# Reading a minibinder's interface with a transcriptional repressor

The surface this binder covers is part helix and part loop. The helical part presents a tyrosine among charged and polar side chains, and beside it a strand and loop add acidic and hydrophobic groups. It belongs to a transcriptional repressor from the Microgenomates group, and the sequence here may be just one domain of that protein.

Target sequence: MNTHLTLAHMQDKGLRITKVRRALIQLFSEHSIPYTANQIEKKLFAIGILVNKTTIYRELQFLSQNGYITEVYLHSNEISYESAELKHHHHLVCESCGNVDDVINCLVSELNREIYQKKKFKIRTHTLEFYGTCAKCAHIKHIK

The binder has 70 residues and meets this surface mainly with its first two helices.

Starting binder: QPLSERRMREFARDVLEESQKSEQEGIDLLESIEEMYGVRIDLDAFRRAAKKGEVTPEFVYRLLLEAKNQ

In silico complex, binder last:
């Protein structure tokens, strides 16, 4: 995700670019990991932008409704957000240490075609996360 | 996008946190939730609880649950 191209796209659609909105676009452009609303609040504070949760949720809803970010459901009790350009980006969760990594180039596109062939169901979105053992934890003898 | 149980629990914690800053910040977040999900929250009940210092995550969760079930 490129910050300048995204902002230009928003301007071409006549969407307003606020200070908070620009900072969020930059945050999601520079990092490929999902963030919770609490983590976003802390990240904005660290760069001198003080906003309350109401403002954060309104901006996240705006970015989600316009297709710039998407919701990610992990094991936590909080919903996370990431760039929508990370299509086919799936999370790998280590069950031993809790570390979250990612994988790109998933086979879900092939599965979507098969589902459409069998059911004529057009998939708009999906959720898929993998749980297992990361490489560091795999050096422990009880690996599956 | 439904108002899920997980989302209500997350919002209940956030509304409590905002209300500790001021009653109005708690109200602002609740009104934002009304707009996002097309629900009506009993804001008067929240104001009464906030004045008594009785806002808890469980109280806010109940307000959200009642609004969802209307």
């Amino acid at each position: 995700m490129n910050t300048h191209l995204t902002l230009a796209h928003m301007q071409d659609k006549g969407l307003r670019i606020t200070k908070v909105r620009r900072a969020l676009i930059q945050l999601f452009s520079e990092h490929s990991i999902p963030y919770t609303a609490n983590q976003i609040e802390k990240k904005l504070f660290a760069i001198g932008i003080l906003v309350n949760k109401t403002t954060i949720y309104r901006e996240l809803q705006f970015l989600s409704q316009n297709g710039y970010i998407t919701e990610v459901y992990l094991h936590s009790n909080e919903i996370s957000y990431e760039s929508a350009e990370l299509k086919h980006h799936h999370h790998l969760v280590c069950e031993s240490c809790g570390n979250v990594d990612d994988v790109i180039n998933c086979l879900v596109s092939e599965l979507n075609r098969e589902i459409y062939q069998k059911k004529k169901f057009k998939i708009r979105t999906h959720t898929l996360e993998f749980y297992g053992t990361c490489a560091k934890c795999a050096h422990i003898k009880h690996i599956k | 996008q439904p108002l899920s149980e997980r989302r209500m629990r997350e919002f209940a914690r956030d509304v409590l946190e905002e209300s500790q800053k001021s009653e109005q910040e708690g109200i602002d977040l609740l009104e934002s939730i009304e707009e996002m999900y097309g629900v009506r929250i009993d804001l008067d009940a929240f104001r009464r609880a906030a004045k008594k210092g009785e806002v808890t995550p469980e109280f806010v969760y109940r307000l959200l649950l009642e609004a969802k079930n209307q």

All structures and binding effects here are model predictions, and experiments might show something different. Each variant is made from the best design so far, called the template, and is compared with it. Edited positions always belong to the binder.

## 1. S to A at position 32

Changing S to A at position 32 gives much higher predicted affinity. The serine, on helix 2, only grazes target T54 and R58, whereas alanine settles against R58. Binder L29 also loses its contact with target K53.

A methyl group probably suits the hydrocarbon stem of arginine better than a hydroxyl does, and alanine favors a helix more than serine. This variant becomes the template.

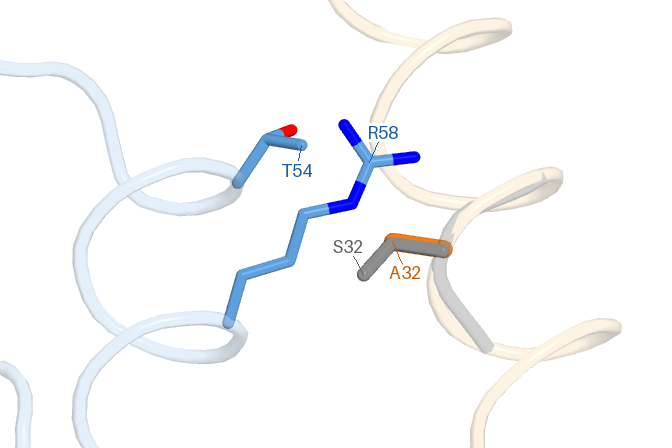
S to A at position 32 beside target T54 and R58, with the old side chain gray, the new one orange and target residues blue. Throughout, dashed lines are the polar contacts of just the one model drawn; the text follows the consensus of the predictions, so the two can differ.

## 2. L to T at position 29

L to T at position 29 is predicted to be severely damaging. This helix 2 leucine rests against target Y57, while its backbone hydrogen-bonds to target T54. With threonine, the model cannot place the binder reliably, so there are no new contacts to inspect. A shorter, more polar side chain may be unable to cover the tyrosine ring. The template keeps leucine.

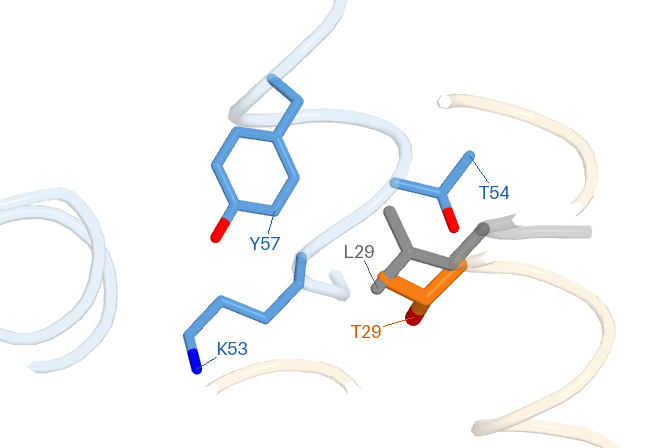
L to T at position 29, with target K53, T54 and Y57.

## 3. R to M at position 7

With R to M at position 7, predicted affinity is lower. The arginine, on helix 1, forms a salt bridge with target E71, hydrogen-bonds to target Y81 and lies against target I79. Methionine is long but uncharged, and retains only the I79 contact. Binder R6 gains packing against target Y73 and I79, apparently too little to replace the polar interactions. The edit is dropped.

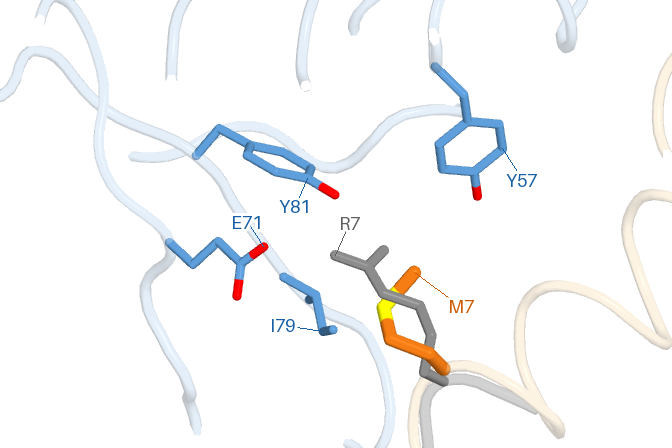
R to M at position 7, with target Y57, E71, I79 and Y81.

## 4. E to H at position 10

E to H at position 10 is predicted to be advantageous. From helix 1, the glutamate hydrogen-bonds to target Y57 and the backbone of target I79, while pressing against target E78. Histidine preserves all of this and also packs against I79. A likely benefit is that the hydrogen bonds survive without one acid sitting beside another.

Nearby, binder R6 shifts from target N77 to Y73, binder R9 takes up N77, binder F11 reaches target I79, and binder R7 loses its bond to target Y81. H10 joins the template.

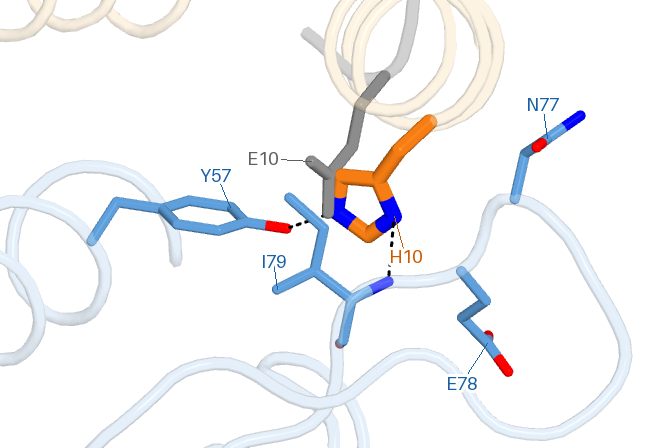
E to H at position 10, with target Y57, N77, E78 and I79.

## 5. K to Q at position 21

By the model, K to Q at position 21 makes the design less likely to bind. The lysine on helix 1 forms a salt bridge with target E41, while glutamine finds no lasting contact. Losing the charge pair is the simplest explanation, and the template retains K21.

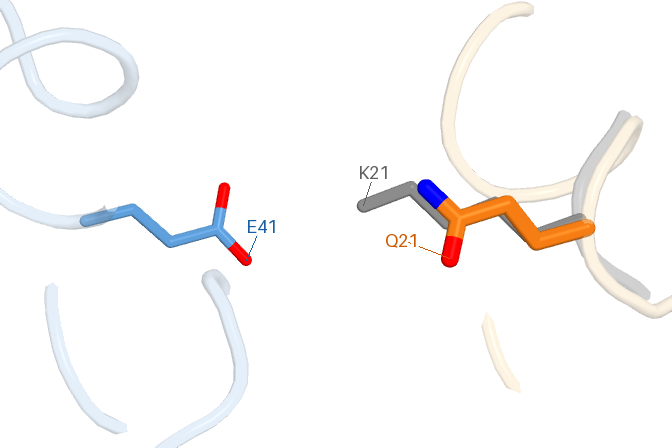
K to Q at position 21, with target E41.

## 6. S to L at position 4

Predicted affinity falls with S to L at position 4. The serine, in the loop before helix 1, only brushes target Y73, and leucine makes no stable contact in its place.

The effect may be indirect. Binder R9 leaves target N77, and target K53 loses its packing with binder D14 and its salt bridge with binder E18, although binder Y37 gains a hydrogen bond to target E71. Serine stays.

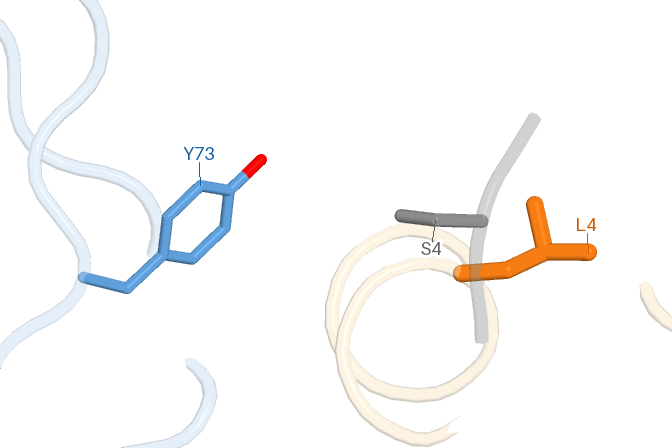
S to L at position 4, with target Y73.

## 7. Q to S at position 1 and R to I at position 6

Together, Q to S at position 1 and R to I at position 6 raise predicted affinity. The terminal glutamine has only glancing contact with target Q61, S64 and E71, and serine has no persistent partner. On helix 1, R6 lies against target Y73, while isoleucine covers both Y73 and target N77.

A compact hydrophobic side chain may fit this target loop well, but neither edit is tested alone. Both enter the template.

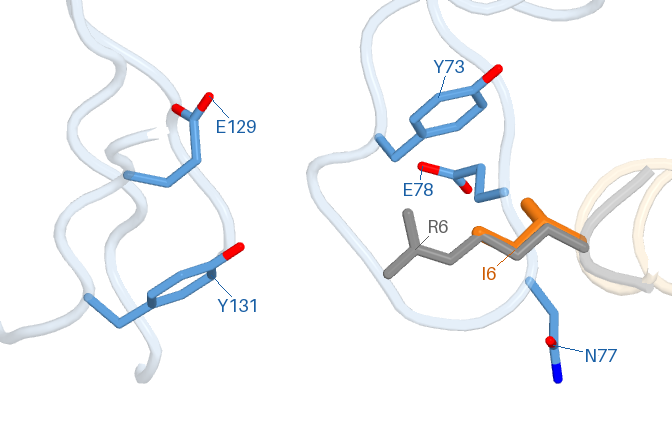
R to I at position 6, with nearby target residues including Y73, N77 and E78.

## 8. E to A at position 18 and E to L at position 31

Combining E to A at position 18 with E to L at position 31 leaves the design far less likely to bind, by the model. In the template, E18 on helix 1 lies along target K53 and forms a salt bridge with it, while E31 on helix 2 just reaches target R58.

The variant has no dependable binding arrangement. Removing acids near a positively charged surface is a plausible cause, though the blame cannot be divided. Neither edit is kept.

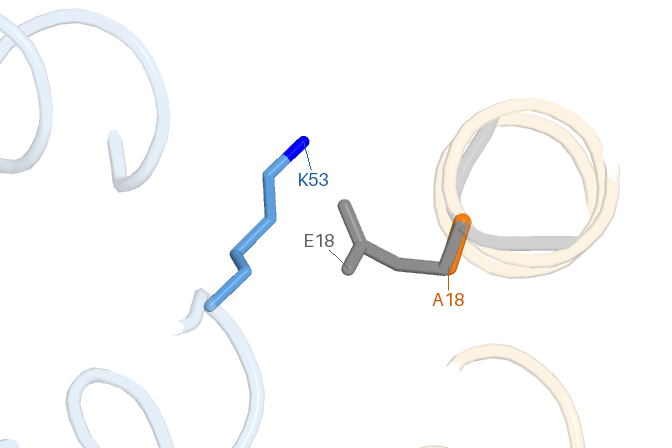
E to A at position 18 near target K53, with the variant overlaid on the template's pose.

## 9. I to H at position 6 and L to I at position 29

The pairing of I to H at position 6 and L to I at position 29 is predicted to be damaging. Histidine keeps target Y73, trades N77 for S76 in the same loop, and hydrogen-bonds to the backbone of target H75 and E78. Binder I29 touches target K53, T54 and Y57 but lacks leucine's backbone hydrogen bond to T54.

Binder D14, D28 and A32 also lose packing against target K53, T54 and R58, respectively. New hydrogen bonds at the loop seem unable to offset a looser fit along the target helix. The template is unchanged.

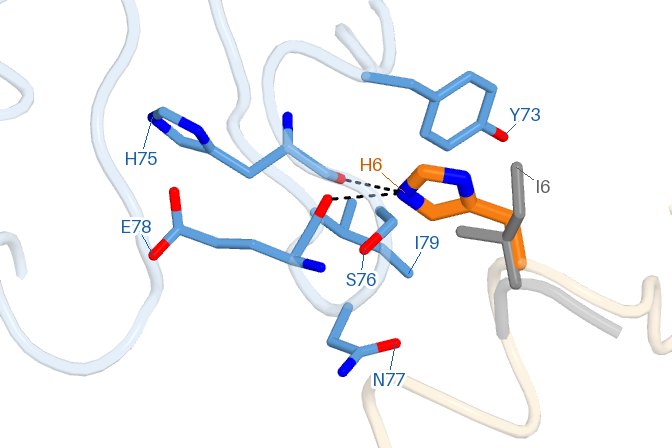
I to H at position 6, with target Y73, H75, S76, N77, E78 and I79.

## 10. E to Q at position 18

E to Q at position 18 is predicted to be tolerated, with essentially no change. Glutamine gives up the salt bridge to target K53 but still lies against that lysine, suggesting that reach matters more than charge here.

Binder D14 stops packing against K53, and binder E17 loses a hydrogen bond to target N38. These losses are therefore weak explanations when they recur in other variants. With no gain, the template keeps E18.

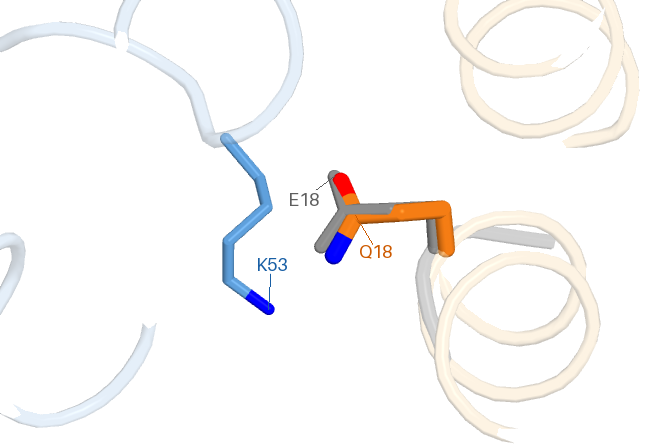
E to Q at position 18, with target K53.

## 11. F to I at position 11

After F to I at position 11, predicted affinity is lower. Both side chains reach from helix 1 to target Y57, but in the variant binder H10 loses its hydrogen bond to that tyrosine, and binder E18 sits near the like-charged target E41. Binder I33 and M36 gain contacts with target Y57 and R58, respectively.

The flat phenylalanine ring may support Y57 in a way that an aliphatic side chain cannot. F11 remains.

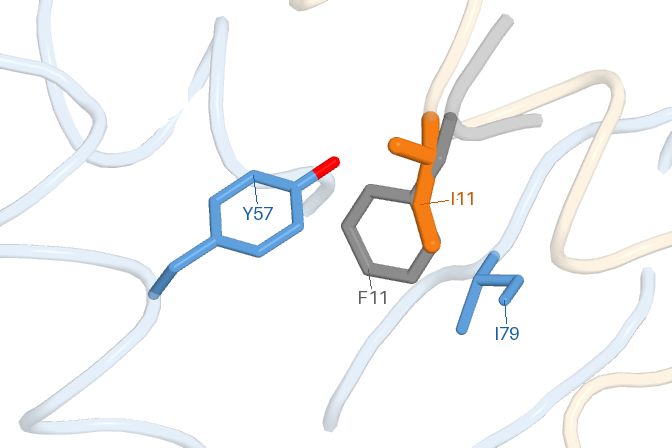
F to I at position 11, with target Y57 and I79.

## 12. D to S at position 14 and E to D at position 18

The model makes binding less likely with D to S at position 14 plus E to D at position 18. D14, on helix 1, packs against target K53 and Y57, with a salt bridge to the first and a hydrogen bond to the second. Serine hydrogen-bonds to both but packs only against Y57. The shorter acid at position 18 keeps its salt bridge to K53 and loses its packing.

Binder H10 gains contact with Y57, but the edits together leave the target lysine less enclosed, which may explain the decline. Both are set aside.

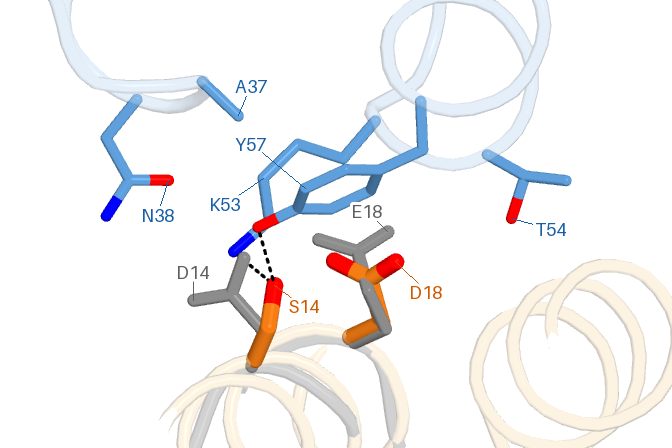
D to S at position 14 and E to D at position 18, with target residues including N38, K53 and Y57.

## 13. R to M at position 7

On the template that now carries S1, I6 and H10, R to M at position 7 sharply lowers predicted affinity. Methionine keeps target I79 and adds target Y73, but again forfeits the salt bridge to target E71, which binder S1 now hydrogen-bonds to.

Binder H10 switches its hydrogen bond from the backbone of target I79 to that of N77, and contacts farther along helix 1 loosen. Losses on two different templates suggest that the charge pair with E71 matters. Arginine stays.

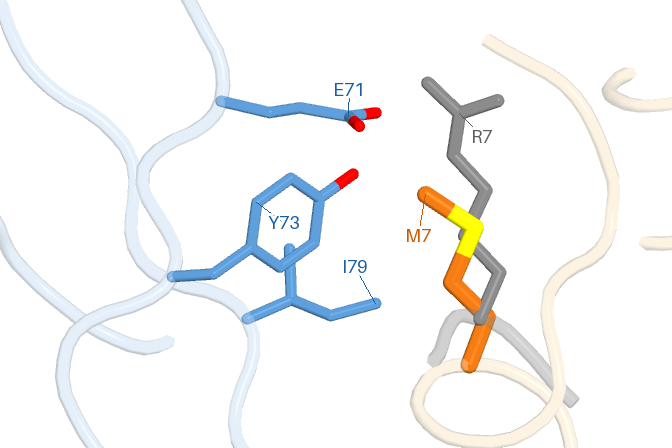
R to M at position 7, with target E71, Y73 and I79.

## 14. A to L at position 32

Predicted affinity is about the same with A to L at position 32. Alanine contacts target R58, and leucine extends this to target T54 and Y57, while binder E18 moves close to the acidic target E41. The site seems to accept either nonpolar, helix-favoring residue, and the wider contact brings no net benefit. The template keeps alanine.

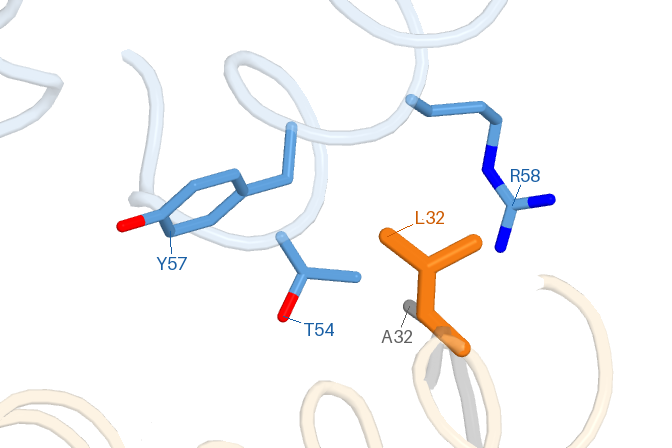
A to L at position 32, with target T54, Y57 and R58.

## 15. L to A at position 29

L to A at position 29 makes binding much less likely, by the model. Leucine supplies packing against target Y57 and a backbone hydrogen bond to target T54, whereas the alanine variant yields no trustworthy complex. Since alanine is comfortable in helices, missing hydrophobic bulk is the likelier cause, which also fits the threonine result. L29 is retained.

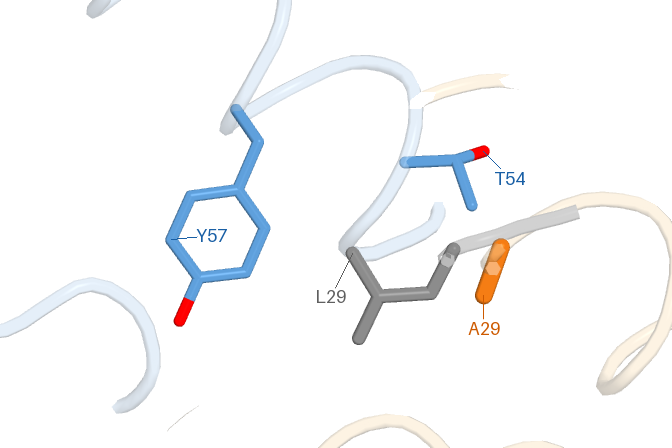
L to A at position 29, with target T54 and Y57.

## 16. R to Q at position 9 and F to L at position 11

R to Q at position 9 with F to L at position 11 is predicted to be highly damaging. On helix 1, R9 rests on target N77, which glutamine only skims. Leucine, like phenylalanine, contacts target Y57. Among other shifts, binder E18 loses its salt bridge to target K53 and approaches the negative charge of target E41.

The result fits a preference for a ring at position 11, but the edit at position 9 could contribute too. Neither is carried forward.

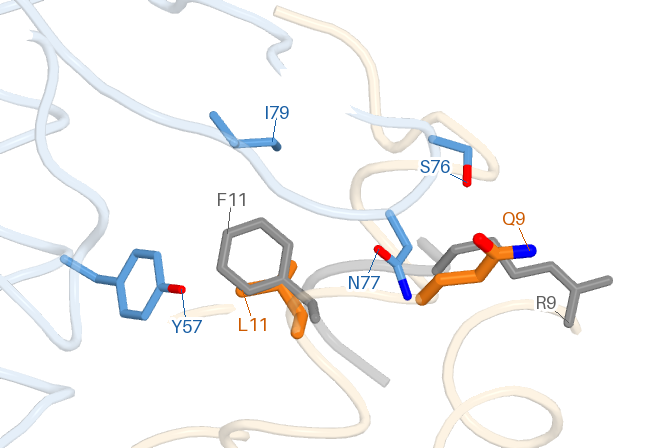
F to L at position 11 and R to Q at position 9, with target Y57, S76, N77 and I79.

## 17. H to Y at position 10 and A to Y at position 32

Predicted affinity is far lower with H to Y at position 10 and A to Y at position 32. Binder Y10 lies against target Y57, E78 and I79 but lacks histidine's hydrogen bonds to Y57 and the I79 backbone. Binder Y32 keeps alanine's contact with target R58 and adds Y57.

Binder R9 also leaves target N77, and binder E18 swaps its salt bridge with target K53 for a bond to that residue's backbone. Lost hydrogen bonds, excess bulk or both could be responsible. The template stands.

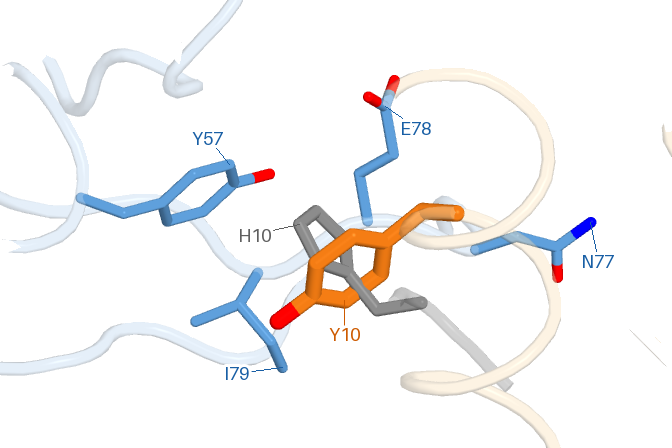
H to Y at position 10, with target Y57, N77, E78 and I79.

## 18. L to I at position 29

On its own, L to I at position 29 is predicted to be damaging. As in variant 9, isoleucine keeps target Y57 and adds packing against target K53 and T54, but the backbone hydrogen bond to T54 disappears. Binder A32 loses target R58, and binder E17 loses its salt bridge to K53.

Isoleucine preserves leucine's bulk, which may be why it costs less than threonine or alanine. Its branch next to the backbone probably changes how helix 2 sits. Leucine stays.

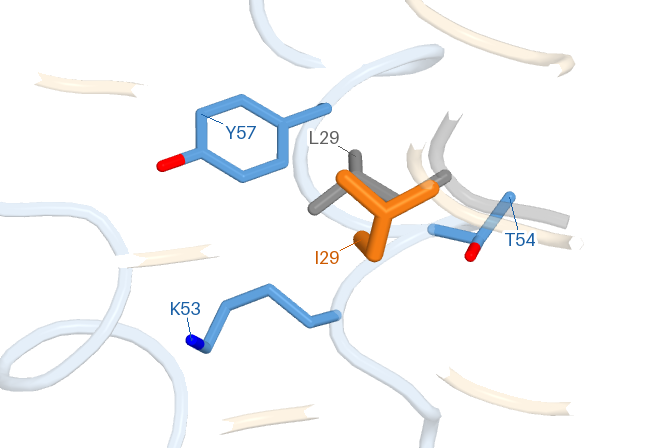
L to I at position 29, with target K53, T54 and Y57.

## 19. K to S at position 21 and M to Q at position 36

K to S at position 21 together with M to Q at position 36 gives much lower predicted affinity. Serine loses the lysine's salt bridge to target E41 and finds no regular partner. On helix 2, methionine spans target Y57 and Q61, while the more polar glutamine holds only Q61.

Variant 5 suggests that losing K21 explains part of the drop, and reduced cover for Y57 may add to it. Both edits are dropped.

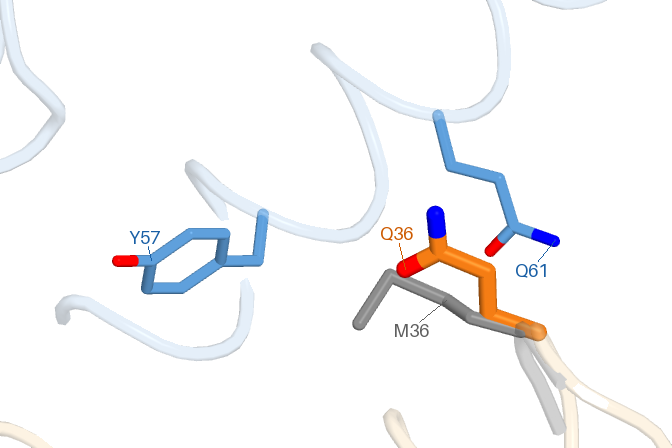
M to Q at position 36, with target Y57 and Q61.

## The best design and what this target favors

The best design is variant 7, which carries Q to S at position 1, R to I at position 6, E to H at position 10 and S to A at position 32. Its predicted affinity is much higher than the starting binder's, and its interface is modelled with confidence.

Final binder: SPLSEIRMRHFARDVLEESQKSEQEGIDLLEAIEEMYGVRIDLDAFRRAAKKGEVTPEFVYRLLLEAKNQ

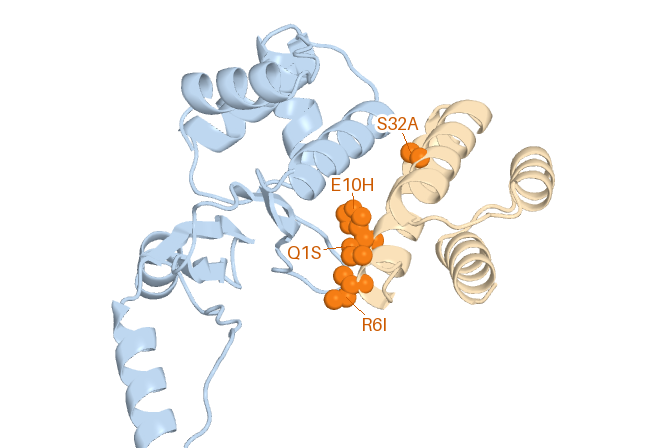
The whole final complex, with the target pale blue, the binder pale orange and side chains that differ from the start as orange spheres.

The predictions favor a binder that surrounds target Y57 with well-fitted side chains. Leucine at binder position 29 is the clearest preference, with phenylalanine at 11 and probably methionine at 36 completing the hydrophobic cover. Histidine at 10 and aspartate at 14 supply hydrogen bonds to the tyrosine, and the histidine also bonds to the target's loop backbone.

Around this center, they favor arginine at binder position 7 for target E71 and lysine at 21 for target E41. Target K53 is met by binder D14, E17 and E18, though glutamine serves equally at 18. Position 32 suits alanine or leucine against target R58. Isoleucine at 6 appears to suit target Y73 and N77, on evidence from paired edits only.

The predictions argue against shrinking or reshaping binder L29, replacing the F11 ring with an aliphatic group, or removing the positive charge at 7 or 21. They also disfavor glutamate at 10, serine at 32 and leucine at 4. Added contact is a poor guide on this surface when it comes at the expense of a well-placed hydrogen bond or charge pair.